The target was a luciferase-like domain-containing protein from an unclassified member of Candidatus Bathyarchaeota. Its site spanned loops rich in aromatic residues and neighbouring helices bearing both charged and hydrophobic side chains.

The target sequence, possibly a single domain of the protein: MSVLKFGVMISNSYAFMDMWKAVQAACRADELGYDSIFFSDHYMTPYSTAWYETYEVMPFLGFLAAKTSKIRLGTCVTPIPFRPPGILAKIVSTIDNLSNGRLILGVGAGWVQGEFEAYSQWGDPRTRVRKMLEGLKLMIRLWTEDIVDFEGEFYRAKGAVLKPKPVQKPYPPLWFGTTGDFMLRMTAKYGDGWIPWVRVTPEQYRICAEKIKGHAKEFRREGKITFASVIGQMTVEGLKPVLDDVPTVTRWAERVENYIEAGCEYPILWFHPKRYIELMERFSEEVIPSFQ

The starting design, an 87-residue minibinder: SESNKMFLKFLIFLLEVFKDLSEERVKSGELTEEEFEENAKHAIKQLAYMYDLHVTGTFDDMIDIDSEDNKDGGPTSKEVEKKLDKL

Co-folded model of the target and the binder:
């Protein structure tokens, strides 16, 4: 294992989102030297009719680009089929330019039926995966080619010019959060990183990571793939004490180590929403040094 | 399975956090008891939905295009990849 990186994940789609607290967290994570901060990409959540705010993450990342200086800014993850892909490609290029090349785009197919029905179109899971991949292909061409004509199953473009191009070349890093066999292959083919969500155990992580590496060898891929993981406060057997700092901090170090042993190079920490700034500070001061 | 247990523990954690935050808002007056109960119904429905997605393998990140259950439902993974190569 070479140099580890550490990031923070903030859910802006659950009942826990507070926009100005999230701005404070991003600024603090930047000061503390975290490598990245990620936000979920949702328009509404089925968890809450309690009127918790759910912000459009893309303008928010643009705002954060001005409020931070070194930390990478990302989504975990953006459902490609949710927005028109040409529009999304323009948004991404704009944020990448505003941040001087700090954007990381987490990508997926989407899973929240209610928000798709309210703001977009819902389809069966296989259709959403095909839409995701086709949309991503269109976005890649818009970022890398002068003029794009595109005729896909779902998306079309005619004489499309996207300027400015992203600062990052060939485009901002694309991180896939997938576990299905075909999508692990697509991670190796199109992805710059892999960021599975909390459902993936350390053993599953190792197995999926080896599959990605196998496909990367088959493609004779020259570019590196970043192996990340969202590591949450998922263990029920320790989570009530999460409001009690001592047991939580110890359990975090053990959990992080399990994923590192499975091949994770980039833990993305998802702290308790009521205390995430405090816990982020403590993790940086008390835990990260033991991994360096 | 170990994966099912891990995910169930995560969903229980989310419910506990939801309960704690909502109770604070009832105490502060931001929510009525009636609004809390309505929110609880939605939260329980969503957690059940998420668990069903997990155990059936239908979360977007778990989708197997070549599943036996989709005998004639759409293109195979090879066909999808071949189309992408041409685009």
């Amino acid at each position: 294992m070479s140099v580890l990186k550490f990031g923070v994940m903030i859910s802006n789609s659950y009942a826990f989102m507070d926009m100005w607290k999230a701005v404070q967290a991003a600024c603090r994570a930047d000061e503390l030297g975290y490598d990245s901060i990620f936000f979920s990409d949702h328009y509404m959540t089925p968890y809450s009719t309690a009127w918790y705010e759910t912000y459009e993450v893309m303008p928010f990342l643009g705002f954060l680009a001005a409020k931070t200086s070194k930390i990478r800014l990302g989504t975990c993850v953006t459902p490609i089929p949710f927005r028109p892909p040409g529009i999304l490609a323009k948004i991404v290029s704009t944020i990448d330019n505003l941040s001087n090349g700090r954007l990381i785009l987490g990508v997926g197919a989407g899973w929240v039926q209610g928000e798709f029905e309210a703001y977009s179109q819902w389809g069966d899971p296989r259709t959403r995966v095909r839409k995701m991949l086709e949309g991503l292909k269109l976005m890649i061409r818009l970022w890398t080619e002068d003029i794009v004509d595109f005729e896909g199953e779902f998306y079309r473009a005619k004489g499309a010019v996207l300027k400015p191009k992203p600062v990052q070349k060939p485009y901002p890093p694309l991180w896939f959060g997938t576990t299905g066999d075909f999508m692990l292959r697509m991670t190796a083919k199109y992805g710059d990183g892999w960021i599975p969500w909390v459902r993936v155990t350390p053993e599953q992580y190792r197995i999926c990571a080896e599959k990605i590496k196998g496909h990367a060898k088959e493609f004779r891929r020259e570019g590196k793939i970043t192996f990340a993981s969202v590591i949450g406060q998922m263990t029920v057997e320790g989570l009530k004490p999460v409001l009690d700092d001592v047991p939580t901090v110890t359990r975090w170090a053990e959990r992080v180590e399990n994923y590192i042993e499975a091949g994770c190079e980039y833990p993305i920490l998802w702290f308790h929403p009521k205390r995430y700034i405090e816990l982020m500070e403590r993790f940086s001061e008390e835990v990260i040094p033991s991994f360096q | 399975s170990e994966s099912n247990k891990m995910f169930l523990k995560f969903l229980i954690f989310l419910l506990e956090v939801f309960k704690d935050l909502s109770e604070e808002r009832v105490k502060s007056g931001e929510l009525t008891e009636e609004e809390f109960e309505e929110n609880a119904k939605h939260a329980i429905k969503q957690l059940a939905y998420m668990y069903d997605l997990h155990v059936t393998g239908t979360f977007d990140d778990m989708i197997d295009i070549d599943s036996e259950d989709n005998k004639d439902g759409g293109p195979t993974s090879k066909e999808v990849e071949k189309k992408l190569d041409k685009l």

Every structure and every effect on binding described here came from computation, not experiment.

At the start, the binder's first helix lay against target W197 to T201, and its second against target P46 to W51. A long binder loop ran past target W111, R199 and R126, and the third helix met target F182, R185 and K189. Each mutant was made from the current lead, the best design up to that point, and compared with it.

The first mutant replaced E with K at position 35, and against the target it was predicted to perform on a par with the starting design. In the second helix, binder E35 had rested on target W51, whereas lysine found no lasting partner. That contact apparently contributed little.

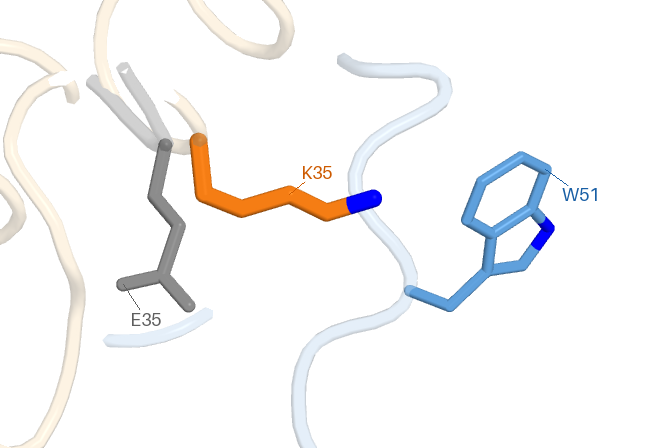
E to K at position 35 is shown near target W51, with the old side chain gray, the new one orange and the target blue. The close-ups each come from a single predicted structure, whose polar contacts are dashed; some don't hold up in repeat predictions, and the text doesn't count them.

Relative to the current lead, L to M at position 31 with H to W at position 54 seemed to disfavor the modelled complex. The loop methionine still touched target W51, and the second-helix tryptophan still touched target R199, but binder F59 lost its contact with that arginine. The larger ring may have disturbed its neighbours, although neither replacement was tested alone.

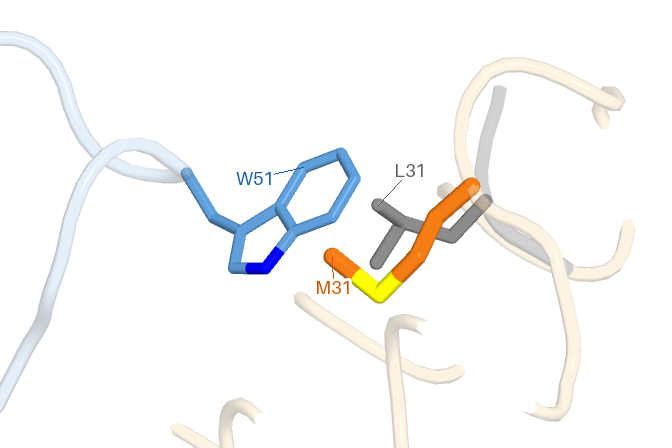
L to M at position 31 is shown near target W51, with the old binder laid onto the new pose.

With F to H at position 10 and L to I at position 31, predicted affinity probably stayed level with the current lead. In the first helix, histidine kept target V198 and W270 but let go of W197, while isoleucine lost steady contact with target W51. The lead was retained.

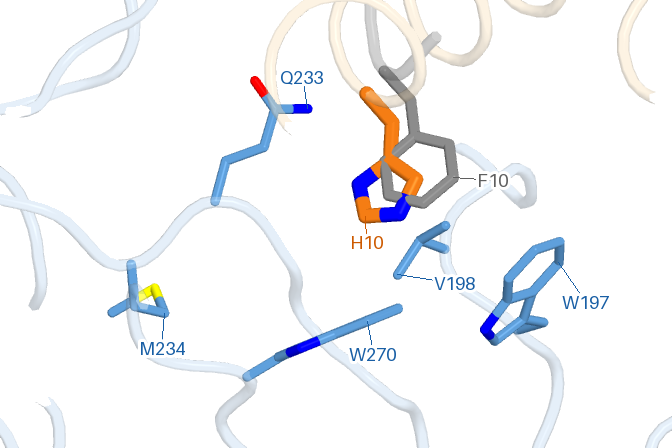
F to H at position 10 is shown with target W197, V198 and W270.

On its own, F to H at position 10 probably left the binder holding the target just as tightly in the model. Of phenylalanine's target partners, W197, V198 and W270, only V198 remained. This hydrophobic patch seemed to tolerate a smaller, more polar ring, though without benefit.

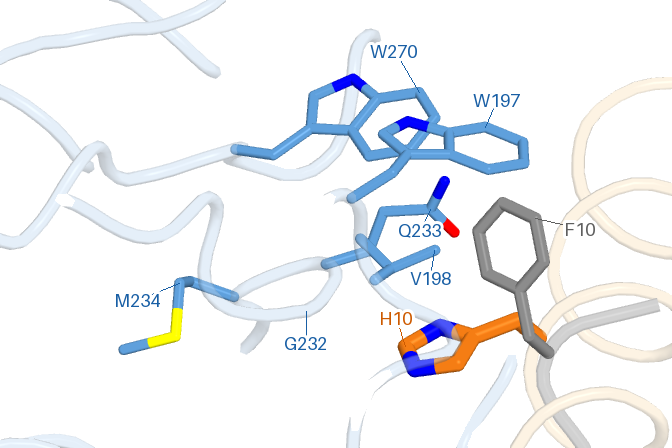
F to H at position 10 is shown among target W197, V198, Q233, M234 and W270.

Given D to T at position 85 and L to F at position 87, the binder was expected to bind far less strongly. Binder D85 had formed a salt bridge from the third helix to target K189. The terminal L87 had nestled against target E134 and F150, its backbone hydrogen-bonded to target R141. The mutant could not be placed reliably on the target, so lost charge and added bulk both remained possible causes.

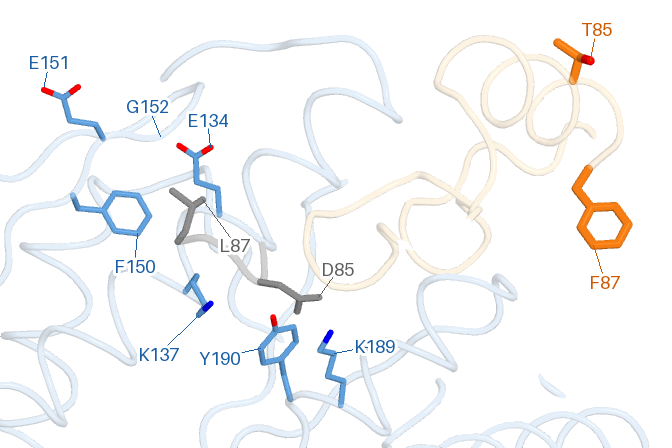
D to T at position 85 and L to F at position 87 are laid onto the earlier pose, near target E134, F150 and K189.

For F to G at position 7, the prediction was weaker affinity. The first-helix phenylalanine had leaned on target R199, which glycine hardly reached, and binder M62 also lost that arginine. Glycine presumably removed useful packing surface, and its flexibility may have loosened the helix.

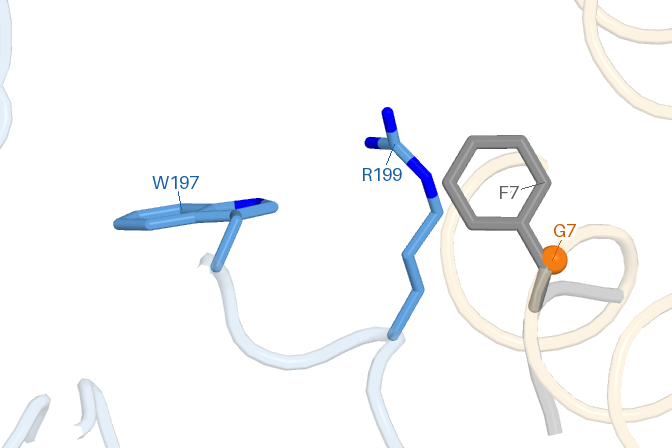
F to G at position 7 is shown with target W197 and R199.

The form carrying K to Y at position 9 and N to H at position 39 was computed to perform on a par with the current lead. In the first helix, tyrosine reached target V236, where lysine had had no regular partner. In the second, histidine kept target W51 but gave up hydrogen bonds to target T49 and the A50 backbone. Gain and loss may have cancelled, or both may have been minor.

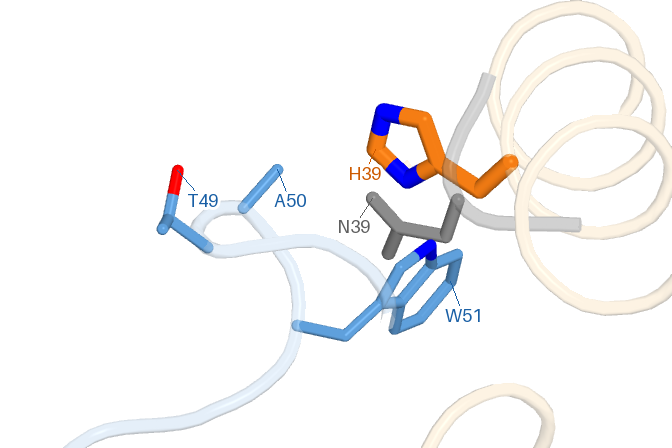
N to H at position 39 is shown with target T49, A50 and W51.

Compared with the current lead, K to N at position 9 with I to F at position 65 seemed to favor complex formation in the model. Asparagine only grazed target M234. In the long loop, phenylalanine kept isoleucine's contacts with target V129 and F182 and added target R126 and R130, while binder D69 gained a salt bridge to target R126. A broad ring suits both hydrophobic neighbours and arginine side chains, which suggested a role for position 65, though the pairing prevented proof. Both replacements were carried forward.

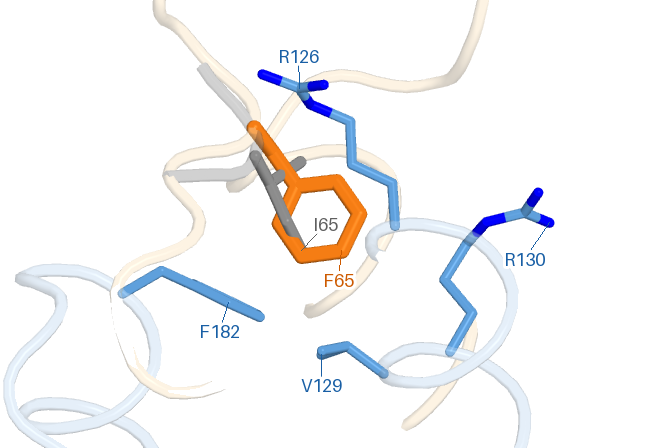
I to F at position 65 is shown with target R126, V129, R130 and F182.

After M to H at position 62, computed affinity probably remained level with the current lead. This loop residue exchanged packing against target R199 for hydrogen bonds to target T179 and R199. Binder D61, however, lost its backbone-to-backbone bond with target T179, perhaps offsetting the gain. Methionine stayed.

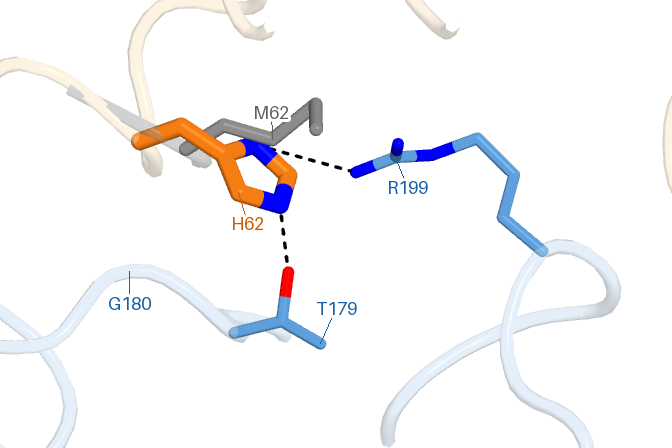
M to H at position 62 is shown with target T179, G180 and R199.

Probably, M to F at position 6 left the binder gripping the target more tightly, as modelled. Methionine had touched target R199, V200 and T201 from the first helix, and the ring kept R199 and T201. Elsewhere, binder A43 gained a backbone hydrogen bond to target Y47 and binder M50 reached target W197, while some contacts with target R126 disappeared. The benefit may therefore have come from a wider resettling of the interface. This mutant became the current lead.

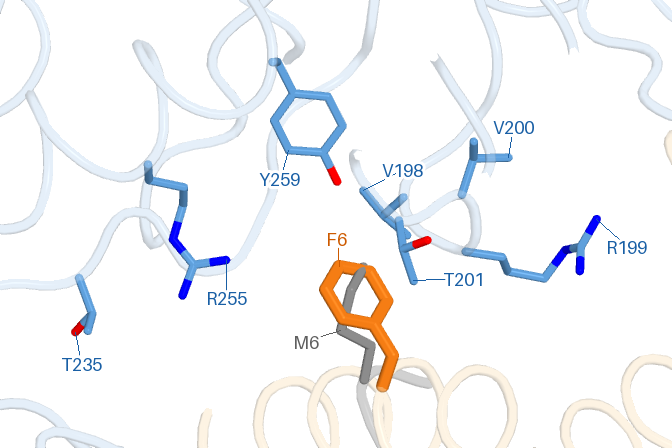
M to F at position 6 is shown with target R199, V200 and T201.

With F to E at position 59, the binder was predicted to bind far less strongly. The loop phenylalanine had lain against target W111 and R199. Glutamate formed a salt bridge with the arginine but lost the tryptophan, and binder D60 lost its hydrogen bonds to the backbone of target A109 and G110. A new charge pair apparently could not replace aromatic packing and the loop geometry it supported.

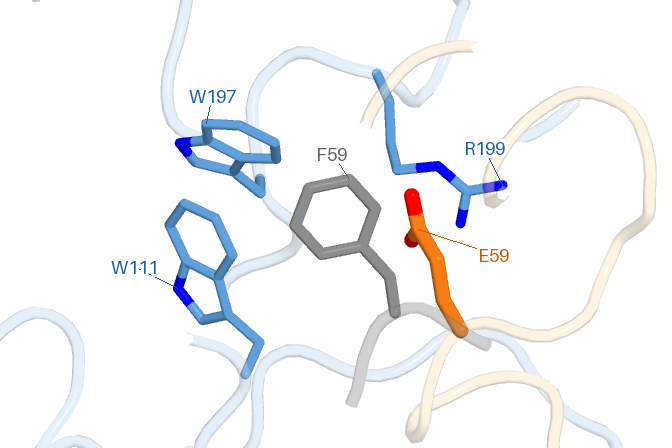
F to E at position 59 is shown with target W111, W197 and R199.

As for H to G at position 54, it weakened predicted affinity. Histidine had both pressed against target R199 and hydrogen-bonded to it, whereas glycine offered only a backbone bond. Binder F59 and D61 also lost their packing and salt bridge, respectively, with that arginine, suggesting that histidine helped organize the cluster.

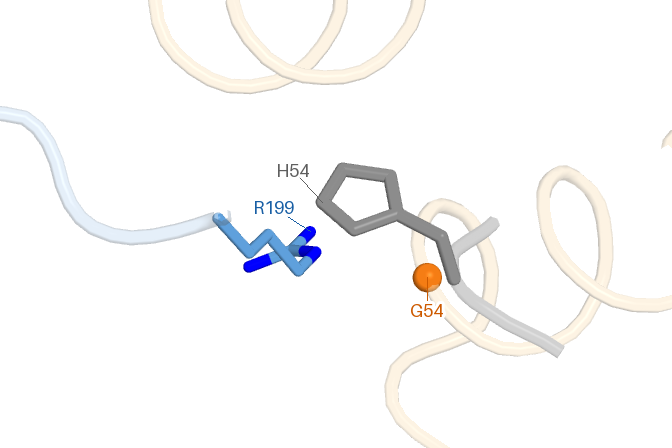
H to G at position 54 is shown with target R199.

Against the target, the mutant with F to R at position 6 was modelled as performing about as well as the current lead. Arginine kept target T201 but lost target R199, so an aromatic ring did not appear essential here. Phenylalanine was nevertheless kept.

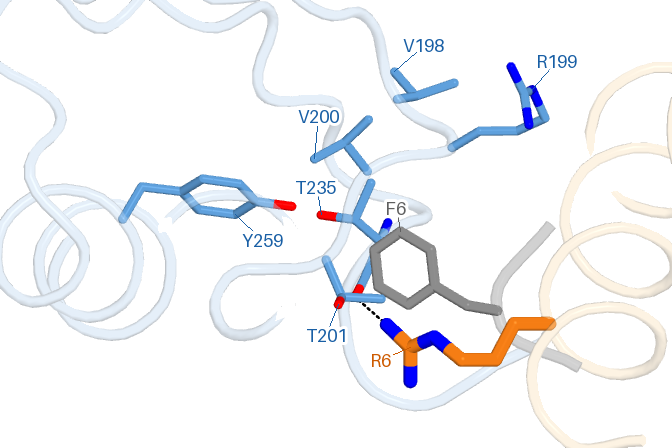
F to R at position 6 is shown with target R199, V200 and T201.

Relative to the current lead, L to F at position 53 seemed to disfavor the predicted complex. Both side chains merely brushed target W111 from the second helix. Binder H54, however, lost its hydrogen bond to target R199, and the long loop lost contacts with target A109 and V129, so the cost was plausibly indirect.

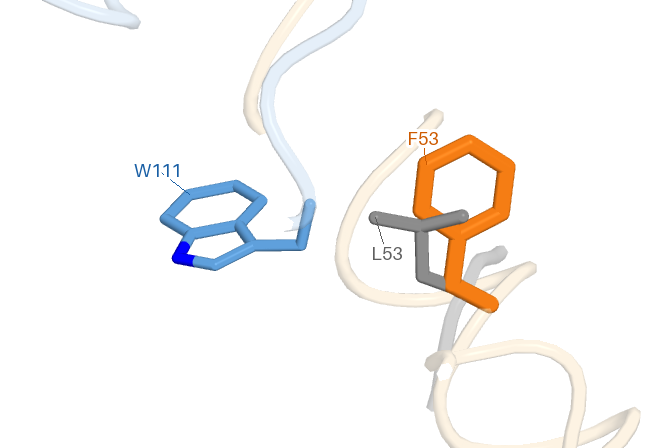
L to F at position 53 is shown with target W111.

With L to V at position 53, expected affinity probably sank below that of the current lead. Valine lost even the light touch on target W111, and hydrogen bonds from binder H54 and A43 to the target disappeared. Since larger and smaller side chains both fared worse, leucine's shape may have helped seat the second helix.

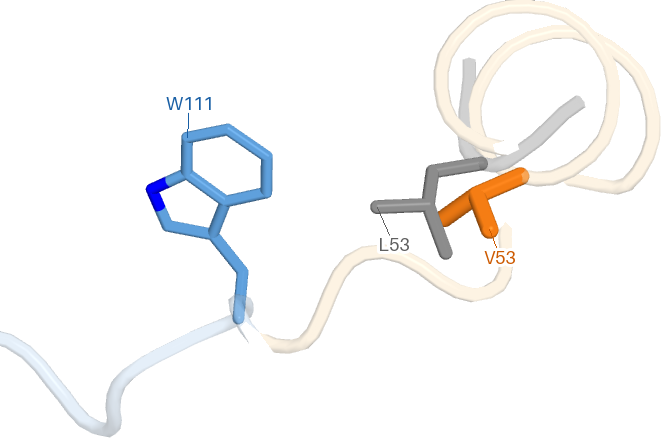
L to V at position 53 is shown with target W111.

By prediction, Y to W at position 51 probably left the binder attached more tightly. Neither ring at this second-helix position made sustained contact with the target. Binder N70 regained target R126, while binder F13 and D20 lost target P241 and K274, respectively. These contacts did not explain the improvement. The replacement was carried forward.

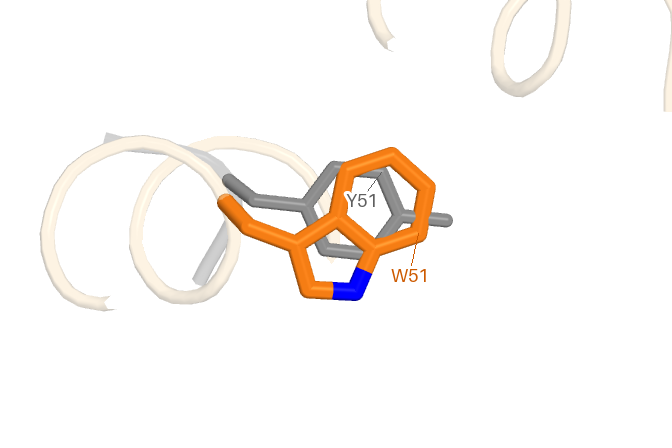
Y to W at binder position 51 is shown, with no target residue close enough to draw.

Given F to Y at position 18 and L to I at position 21, the binder was expected to bind about as strongly as the current lead. In the first helix, the ring shifted from target Y52 to target W51, and the aliphatic residue traded a glancing contact with target Y52 for one with target P273. Similar contacts seemed to substitute for one another, and neither replacement was kept.

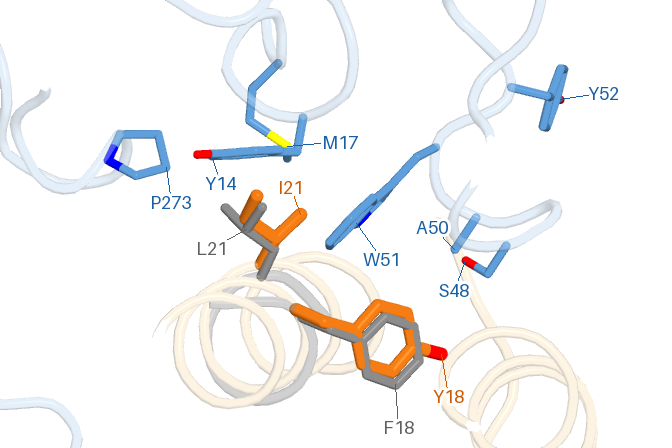
F to Y at position 18 and L to I at position 21 are shown with target W51, Y52 and P273.

The best design overall combined M to F at position 6, K to N at position 9, Y to W at position 51 and I to F at position 65. Its predicted binding was far better than that of the starting design, and its interface was modelled with confidence.

Its sequence: SESNKFFLNFLIFLLEVFKDLSEERVKSGELTEEEFEENAKHAIKQLAYMWDLHVTGTFDDMIDFDSEDNKDGGPTSKEVEKKLDKL

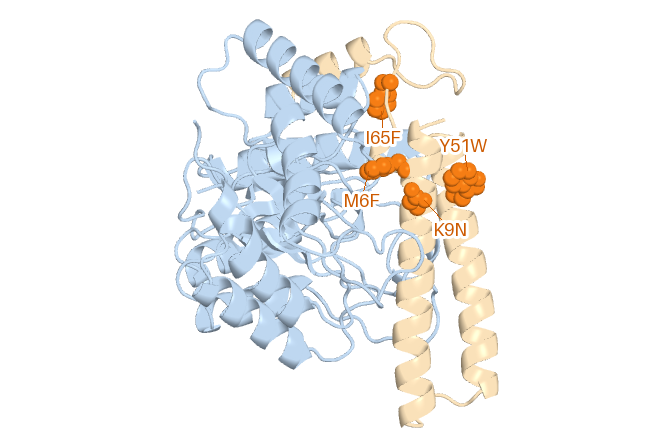
The whole final complex is shown with the target pale blue, the binder pale orange and the side chains that differ from the start as orange spheres.

Taken together, the predictions favored a binder that surrounded target R199 and covered target W111, using aromatic rings at binder positions 7 and 59, supported by histidine at 54 and leucine at 53. In the final model, binder D60 bonded to the backbone of target A109 and G110, and binder D61 paired with target R199. Along the target's helices, the predictions favored phenylalanine at binder position 65, tested only alongside asparagine at 9, and retention of the acidic D85 and aliphatic L87, tested only as a pair. Phenylalanine was preferred to methionine at binder position 6, with arginine doing about as well, and tryptophan helped at 51 for unclear reasons.

Binder positions 10, 18, 21, 35 and 39 appeared tolerant of the replacements tried. The predictions argued against glycine at 7 or 54, phenylalanine or valine at 53, and methionine at 31 combined with tryptophan at 54. They argued most strongly against glutamate at 59 and against threonine at 85 combined with phenylalanine at 87.